Fitting an antibody to a DUF2089 protein

A helix-borne tyrosine stands out at this site on a DUF2089 domain-containing protein from Chloroflexota. The starting antibody Fv surrounds it with heavy-chain residues, while the light chain meets the polar and charged residues nearby.

Target: MNKLPTLCPICRNDLEVTGLYCPHCDTSIQGHFAPTANPFNVLNQEQMHFLMTFIRCEGRFNRMEEELNLSYPTLRNRLQDILRLLGFEPKADEPVKFTAEERMRILDALASGEISPEEAQAQLAGKKSE

Starting antibody: VH: DVQLQESGPSLVKPSQTLSLTCSVTGDSVSRRAWSWIRKFPGNRLEYMGFVYESGSAYYNPSLKSRISITRDTSKNQYYLDLNSVTTEDTATYYCANSNLAYWGQGTLVTVSA VL: DIVLTQSPATLSVTPGNSVSLSCRASQSVSRDLHWYQQKSHESPRLLIKYAKELASGIPSRFSGSGSGTDFTLSINSVETEDFGMYFCQQSNRSPLTFGGGTKLEIK

Computed backbone of the complex, before any changes:
């Protein structure tokens, strides 16, 4: 079973899901469905493993050092790479300098569904529409 | 704009405890991890350990029975204590941040009778 | 502990020539290898981070390459201000360790 593509291979726009099938009861469902938005799709397998380890260790770097056999500075660097890919830190050339409070409001709006992942990433990157 | 400055005695007798202070400006001691490094005569550098943001410390196993790294968040300082020193502990001692991008100017500590 | 072996121990060069300094790790440190310069009576100065990235304010004549166990610091057209000690340092595993250094001196 192949992974669900998310971008059209011709025009690079977002795909819709138009068909679902249940192999248990042989039901087919047709329509226009949005694929699940997942901001973590930008992470590779190693970065996803790191993130899951970070969560399992409850953010405790000393536990992660033992589990991954990596030093504290390396763990911090790997986490910073993930944060940059998720759009949580400003880019070096022209960062918008948010307070921690302002960043938290944007992330809360994403978590509650008030804004899309694209809107959250644009706001965190400094492309304020409003 | 982080600045670190070591302070403490330049001469310590064998068997005593070497105690150094690092004063930090431009960042909070409580919100970052901070390190101690030393450079022996002959240009050998040794990473001694660091204090985590939590206040816990990591110590190089080569020093673990003799070393203590602590902090005082109200003074924005962190400290090195090295017990039972010998002449082999004569070195220039540096404080630095956890990824070793910012260093203090260093302080030479001589262990001599 | 991860041992970093730097070679040569001393490198004599005429200003204007280019040089390369070697650092070899006893086991893979991935890209977590950094280069420092230390001049007499000064603190170490970060030159290259993560094998290849120039640190802030470092001239482009400095460059780094390598990954795993074999790393190189290159200085194109050495200037008189570049003479001094150069150290590699790994941050992949605890304890953090340094190489023994290469002294760059005027020929």
């Amino acid at each position: 079973m192949n992974k669900l593509p998310t971008l059209c291979p011709i025009c690079r726009n977002d795909l819709e899901v138009t068909g679902l099938y249940c192999p248990h009861c042989d039901t087919s469902i047709q329509g226009h469905f949005a694929p699940t938005a997942n901001p973590f799709n930008v992470l590779n397998q190693e970065q996803m493993h790191f993130l899951m380890t970070f969560i399992r260790c409850e953010g405790r770097f000393n536990r992660m050092e033992e589990e991954l056999n990596l030093s504290y500075p390396t763990l911090r660097n790997r986490l910073q790479d993930i944060l940059r890919l998720l759009g949580f830190e400003p880019k070096a050339d022209e960062p918008v300098k948010f307070t921690a409070e302002e960043r938290m409001r944007i992330l809360d709006a994403l978590a509650s569904g008030e804004i899309s992942p694209e809107e959250a990433q644009a706001q965190l990157a400094g492309k304020k529409s409003e | 704009d982080v600045q670190l400055q070591e302070s403490g005695p330049s001469l310590v007798k064998p068997s005593q405890t070497l105690s150094l202070t690092c004063s930090v400006t431009g960042d909070s001691v409580s919100r970052r991890a901070w390190s101690w490094i030393r450079k022996f005569p002959g240009n050998r550098l040794e990473y001694m350990g660091f204090v985590y943001e939590s206040g816990s410390a990591y110590y190089n196993p080569s020093l673990k029975s003799r070393i203590s790294i602590t902090r005082d968040t109200s003074k924005n300082q962190y400290y090195l204590d090295l017990n039972s020193v010998t002449t082999e502990d004569t070195a220039t001692y540096y404080c630095a941040n956890s990824n070793l991008a910012y260093w203090g100017q260093g302080t030479l500590v001589t262990v001599s009778a | 502990d991860i041992v970093l072996t730097q070679s040569p121990a001393t490198l004599s060069v005429t200003p204007g020539n280019s040089v390369s300094l070697s650092c070899r790790a006893s086991q893979s440190v991935s890209r977590d290898l950094h280069w420092y310069q230390q001049k007499s009576h000064e603190s170490p100065r970060l030159l290259i981070k993560y094998a290849k990235e120039l640190a802030s304010g470092i001239p482009s004549r400095f460059s780094g390459s390598g990954s795993g166990t074999d790393f190189t610091l290159s200085i194109n057209s050495v200037e008189t201000e570049d003479f001094g000690m150069y150290f590699c340092q790994q941050s992949n595993r605890s304890p953090l360790t340094f190489g023994g250094g290469t002294k760059l001196e005027i020929k």

All structures and outcomes here are computed predictions, untested by experiment. Antibody residues are marked heavy or light and numbered sequentially along each chain. Each mutant is compared with the baseline, the best design so far.

1. Problem: Heavy Glu53 hydrogen-bonds to target Tyr72 and pairs with Arg76, light Tyr50 hydrogen-bonds to target Asn77, and light Ser91 makes backbone hydrogen bonds to target Ser71 and Thr74. Are heavy p.Glu53Asp, light p.Tyr50Arg and light p.Ser91Asn together positive, negative or null for affinity? Solution: Negative, the prediction says. No reliable pose emerges. The shorter aspartate may fall short of its partners, but no single replacement can be blamed.

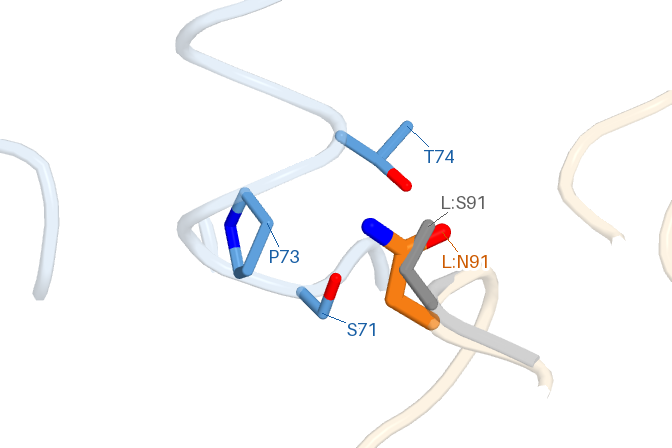
Light p.Ser91Asn, with the old side chain gray, the new one orange, and target Ser71, Pro73 and Thr74 blue. In every panel, a dashed line is a polar contact in that particular model; a bond that most other predictions lack is treated as absent in the text.

2. Problem: Light Leu54 has no lasting target contact. Does light p.Leu54Tyr weaken the interaction? Solution: No, the modelled interaction is essentially unaffected, and leucine stays. The tyrosine also finds no steady partner, although the pose shifts and heavy Arg32 gains a salt bridge to target Asp93.

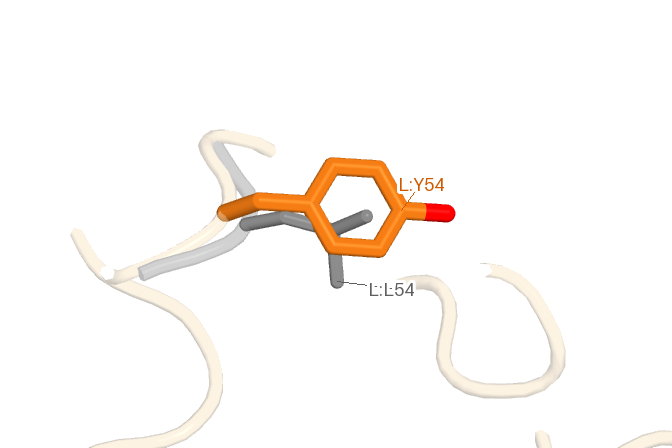
Light p.Leu54Tyr, with no target residue close enough to draw.

3. Problem: Light Arg93 rests against target Asn69, and light Ser94 grazes target Glu65 and Ser71. How does light p.Arg93Gly with light p.Ser94Gly fare against the baseline? Solution: It is predicted to fare worse. Its placement is uncertain, but adjacent glycines remove side-chain contacts and probably loosen the loop.

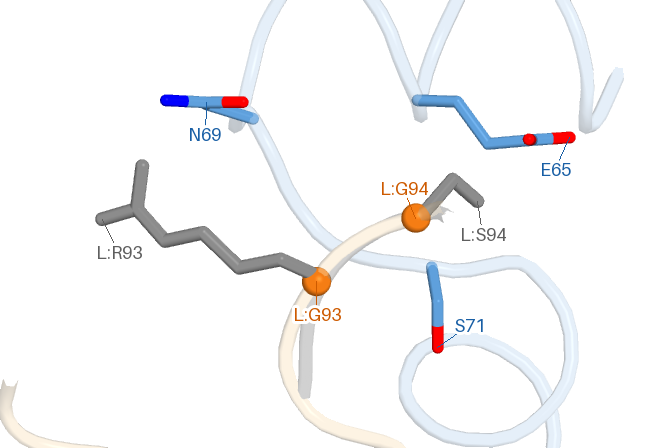
Light p.Arg93Gly and p.Ser94Gly beside target Glu65, Asn69 and Ser71.

4. Problem: Light p.Ser94Asp changes only that serine brushing target Glu65 and Ser71. Is binding diminished? Solution: Yes, predicted binding is diminished. There is no dependable pose, though repulsion between the new carboxylate and target Glu65 is a plausible cause.

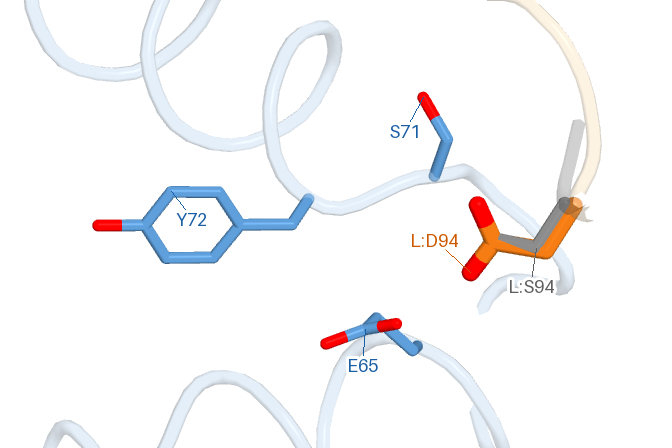
Light p.Ser94Asp beside target Glu65, Ser71 and Tyr72.

5. Problem: Light Asn92 shares a backbone-to-backbone hydrogen bond with target Ser71. Does light p.Asn92Tyr compromise recognition? Solution: No, computed recognition is about the same, and the baseline stands. The new contacts are unresolved, but a backbone bond may tolerate different side chains.

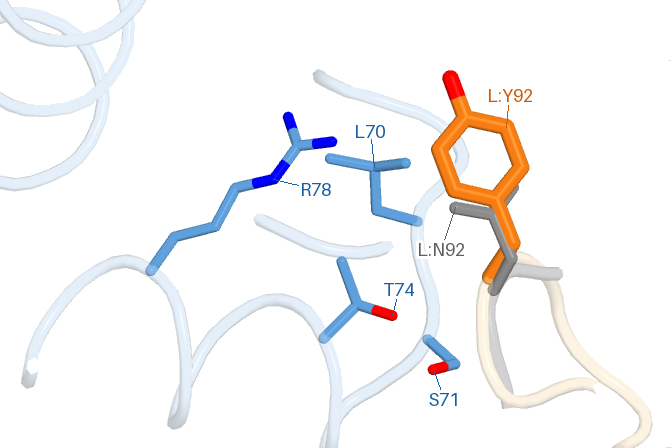
Light p.Asn92Tyr beside target Leu70, Ser71, Thr74 and Arg78.

6. Problem: Heavy Tyr52 lies against target Asn62, Glu65 and Tyr72, hydrogen-bonding to Glu65. Is heavy p.Tyr52Ser positive, negative or null for affinity? Solution: Negative is the expectation. The mutant cannot be placed reliably. Serine keeps a hydroxyl but probably lacks the ring's reach and packing surface.

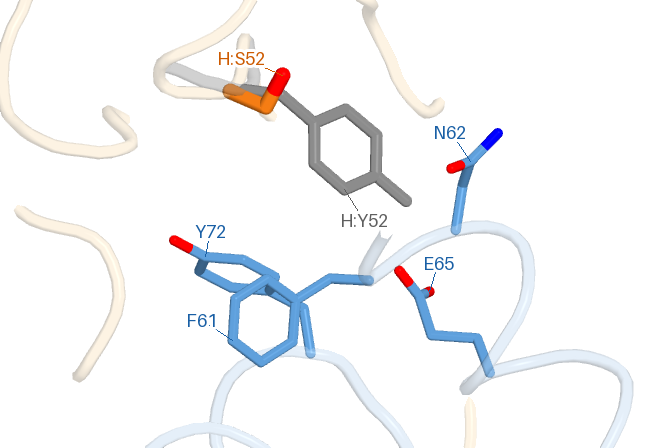
Heavy p.Tyr52Ser beside target Phe61, Asn62, Glu65 and Tyr72.

7. Problem: Heavy Tyr52 meets target Glu65 and Tyr72, light Asp32 touches target Thr74 and pairs with Arg78, and light Asn92 bonds to target Ser71. Do heavy p.Tyr52Val, light p.Asp32Ala and light p.Asn92Phe weaken the interaction? Solution: Yes, they weaken the modelled interaction. No clear pose results. Losing the heavy-chain ring or the salt bridge could explain it, but the effects are entangled.

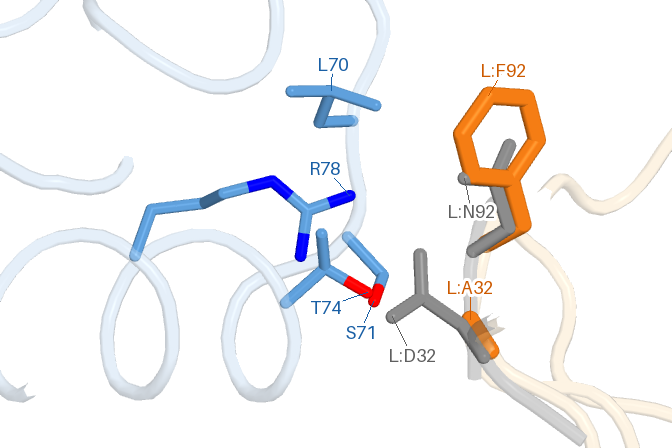
Light p.Asn92Phe and p.Asp32Ala beside target Leu70, Ser71, Thr74 and Arg78.

8. Problem: Light Arg31 pairs with target Asp81 but sits near the like-charged Arg78, while light Arg93 touches target Asn69. How does light p.Arg31Tyr with light p.Arg93His fare? Solution: It fares worse in the prediction, so the starting antibody remains the baseline. The geometry is uncertain; perhaps the arginines' contacts outweigh any relief from repulsion.

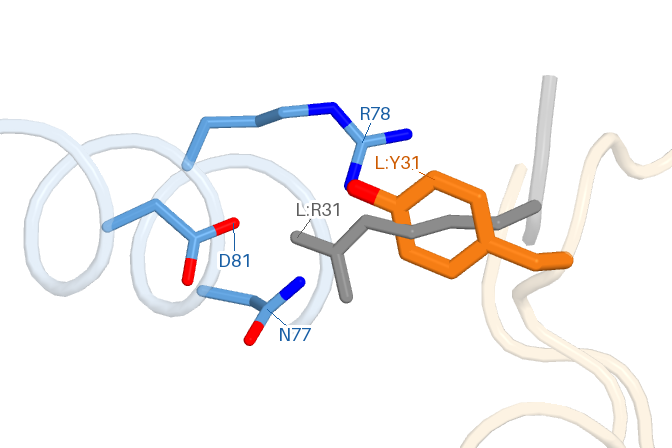
Light p.Arg31Tyr beside target Asn77, Arg78 and Asp81.

9. Problem: Light Leu33 has no steady target partner, and light Asn92 bonds to the backbone of target Ser71. Is binding diminished by light p.Leu33Phe with light p.Asn92Tyr? Solution: No, predicted binding is enhanced, and this becomes the baseline. In a shifted pose, light Tyr92 keeps the backbone bond and leans on target Leu70. Light Phe33 makes no lasting contact. Since the tyrosine alone changes little, the phenylalanine may help indirectly, perhaps by repositioning the loops.

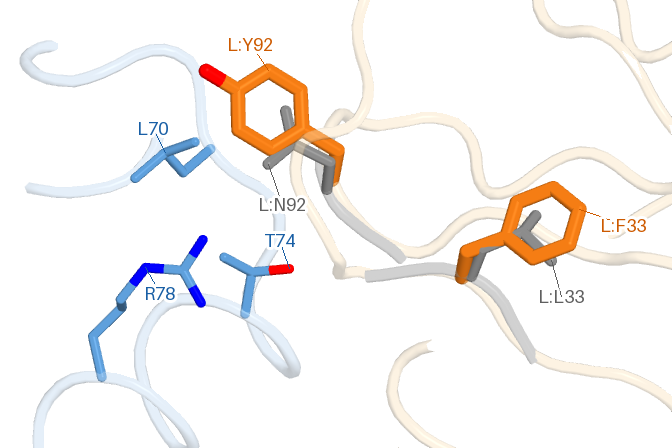
Light p.Asn92Tyr and p.Leu33Phe with target Leu70, Thr74 and Arg78.

10. Problem: Heavy Ser98 touches target Tyr72, light Asp32 meets target Thr74 and Arg78, and light Phe33 has no steady partner. Do heavy p.Ser98Gly, light p.Asp32Tyr and light p.Phe33Leu compromise recognition? Solution: Yes, computed recognition is severely compromised, and the mutant is dropped. It has no trustworthy pose. The lost salt bridge to target Arg78 is a suspect, but so are the flexible glycine and the return to leucine.

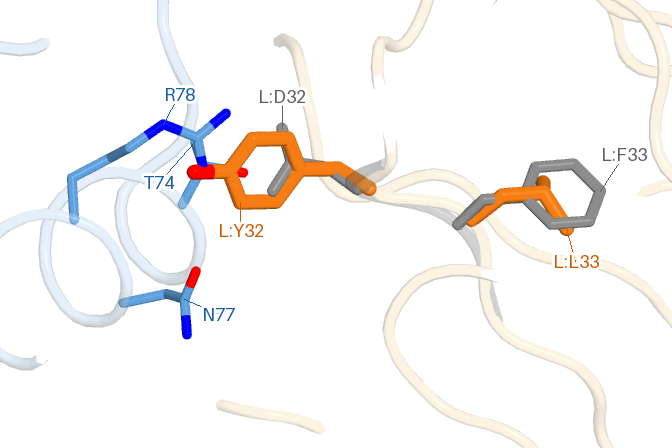
Light p.Asp32Tyr and p.Phe33Leu with target Thr74, Asn77 and Arg78.

11. Problem: Heavy p.Ser98Leu enlarges the residue touching target Tyr72. Is it positive, negative or null for affinity? Solution: Positive, by prediction, and leucine joins the baseline. It contacts both target Tyr72 and Pro73, whose rings probably suit a larger nonpolar neighbour. As the pose shifts, heavy Glu53 gains packing against target Tyr72, heavy Ala33 loses it, and light Asp32 adds a hydrogen bond to target Thr74.

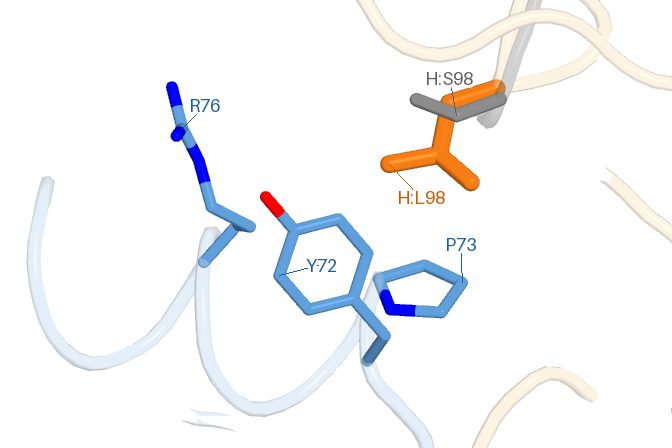
Heavy p.Ser98Leu beside target Tyr72, Pro73 and Arg76.

12. Problem: Heavy Arg32 now pairs with target Asp93, light Leu54 lacks a steady contact, and light Ser94 skims target Ser71. Do heavy p.Arg32Met, light p.Leu54Tyr and light p.Ser94Tyr weaken the interaction? Solution: No, the modelled interaction tightens, and all three are kept. Heavy Met32 lies along target Asp93 and Glu94, and light Tyr54 meets target Lys128. Light Tyr94 nestles against target Glu65 and Ser71, hydrogen-bonding to Glu65 and the Tyr72 backbone. The pose moves: light Ser30 bonds to target Arg78 and light Lys49 pairs with target Glu94, while heavy Glu53 loses its salt bridge. Broader contact probably helps, though no replacement earns sole credit.

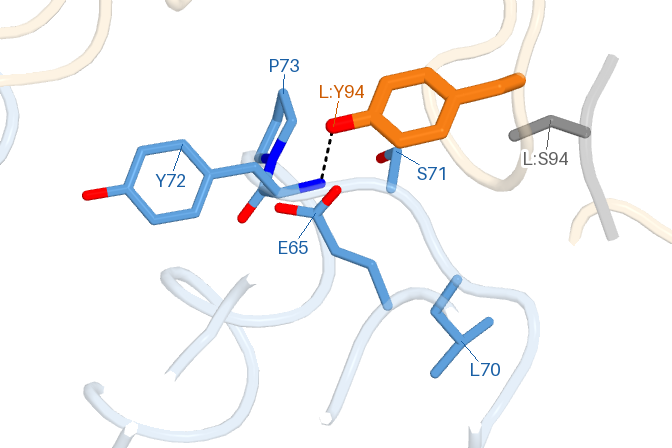
Light p.Ser94Tyr beside target Glu65, Ser71 and Tyr72.

13. Problem: Heavy Tyr102 rests on target Pro95 and hydrogen-bonds to its backbone. How does heavy p.Tyr102Phe fare against the baseline? Solution: About equally in the prediction, so tyrosine stays. Phenylalanine keeps the packing without the hydrogen bond, and light Tyr54 loses touch with target Lys128. Neither lost contact seems essential.

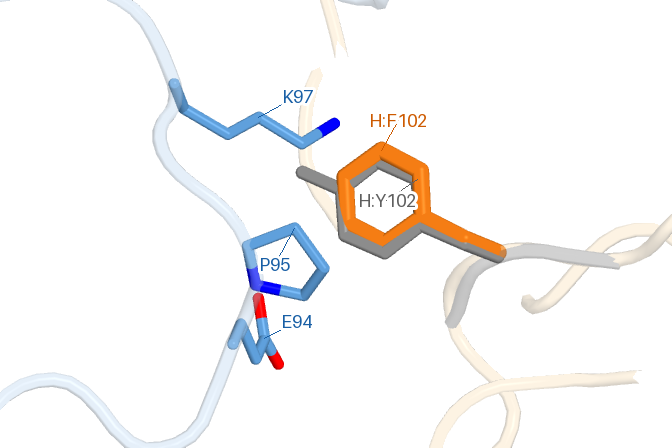
Heavy p.Tyr102Phe beside target Glu94, Pro95 and Lys97.

14. Problem: Heavy Arg31 only just reaches target Ala92. Is binding diminished by heavy p.Arg31Glu? Solution: No, predicted binding is essentially undiminished, and the baseline is unchanged. Glutamate finds no steady partner. The pose shifts and sheds contacts with target Asp93, Glu94 and Pro95, suggesting that this edge of the interface is forgiving.

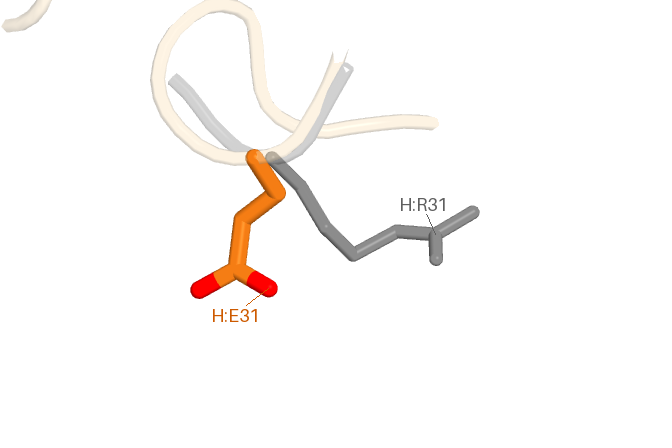
Heavy p.Arg31Glu, with no target residue close enough to draw.

The best design is mutant 12, carrying heavy p.Arg32Met and p.Ser98Leu with light p.Leu33Phe, p.Leu54Tyr, p.Asn92Tyr and p.Ser94Tyr. It is predicted to be far better than the start, with moderate confidence in its interface.

Final antibody: VH: DVQLQESGPSLVKPSQTLSLTCSVTGDSVSRMAWSWIRKFPGNRLEYMGFVYESGSAYYNPSLKSRISITRDTSKNQYYLDLNSVTTEDTATYYCANLNLAYWGQGTLVTVSA VL: DIVLTQSPATLSVTPGNSVSLSCRASQSVSRDFHWYQQKSHESPRLLIKYAKEYASGIPSRFSGSGSGTDFTLSINSVETEDFGMYFCQQSYRYPLTFGGGTKLEIK

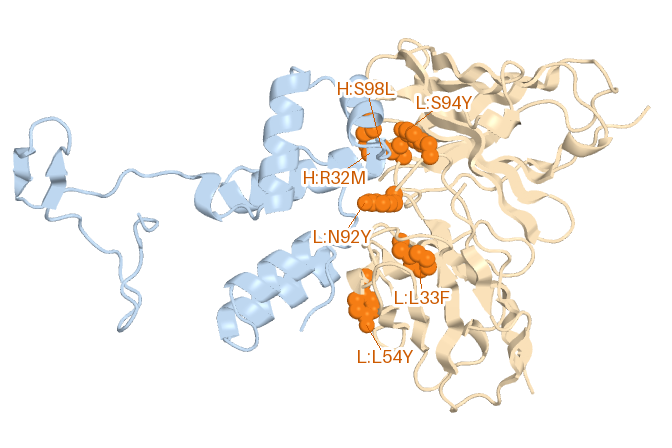
The whole final complex, with the target pale blue, the antibody pale orange and side chains that differ from the start as orange spheres.

What does this target want? The predictions favor enclosing target Tyr72 and Pro73 with aromatic and nonpolar side chains: heavy Phe50, Tyr52 and Leu98. Alongside, light Ser91 and Tyr92 hold target Ser71 through backbone hydrogen bonds. Light Phe33 with Tyr92 is favored as a pair, and light Tyr94, which reaches target Glu65, in combination with heavy Met32 and light Tyr54. Complementary charges appear worth keeping, with light Asp32 facing target Arg78 and light Arg31 facing target Asp81.

The predictions argue against a small residue at heavy 52, an acid at light 94, paired glycines at light 93 and 94, and combinations that remove those light-chain salt bridges. They are more tolerant of changes facing the target loop around Pro95.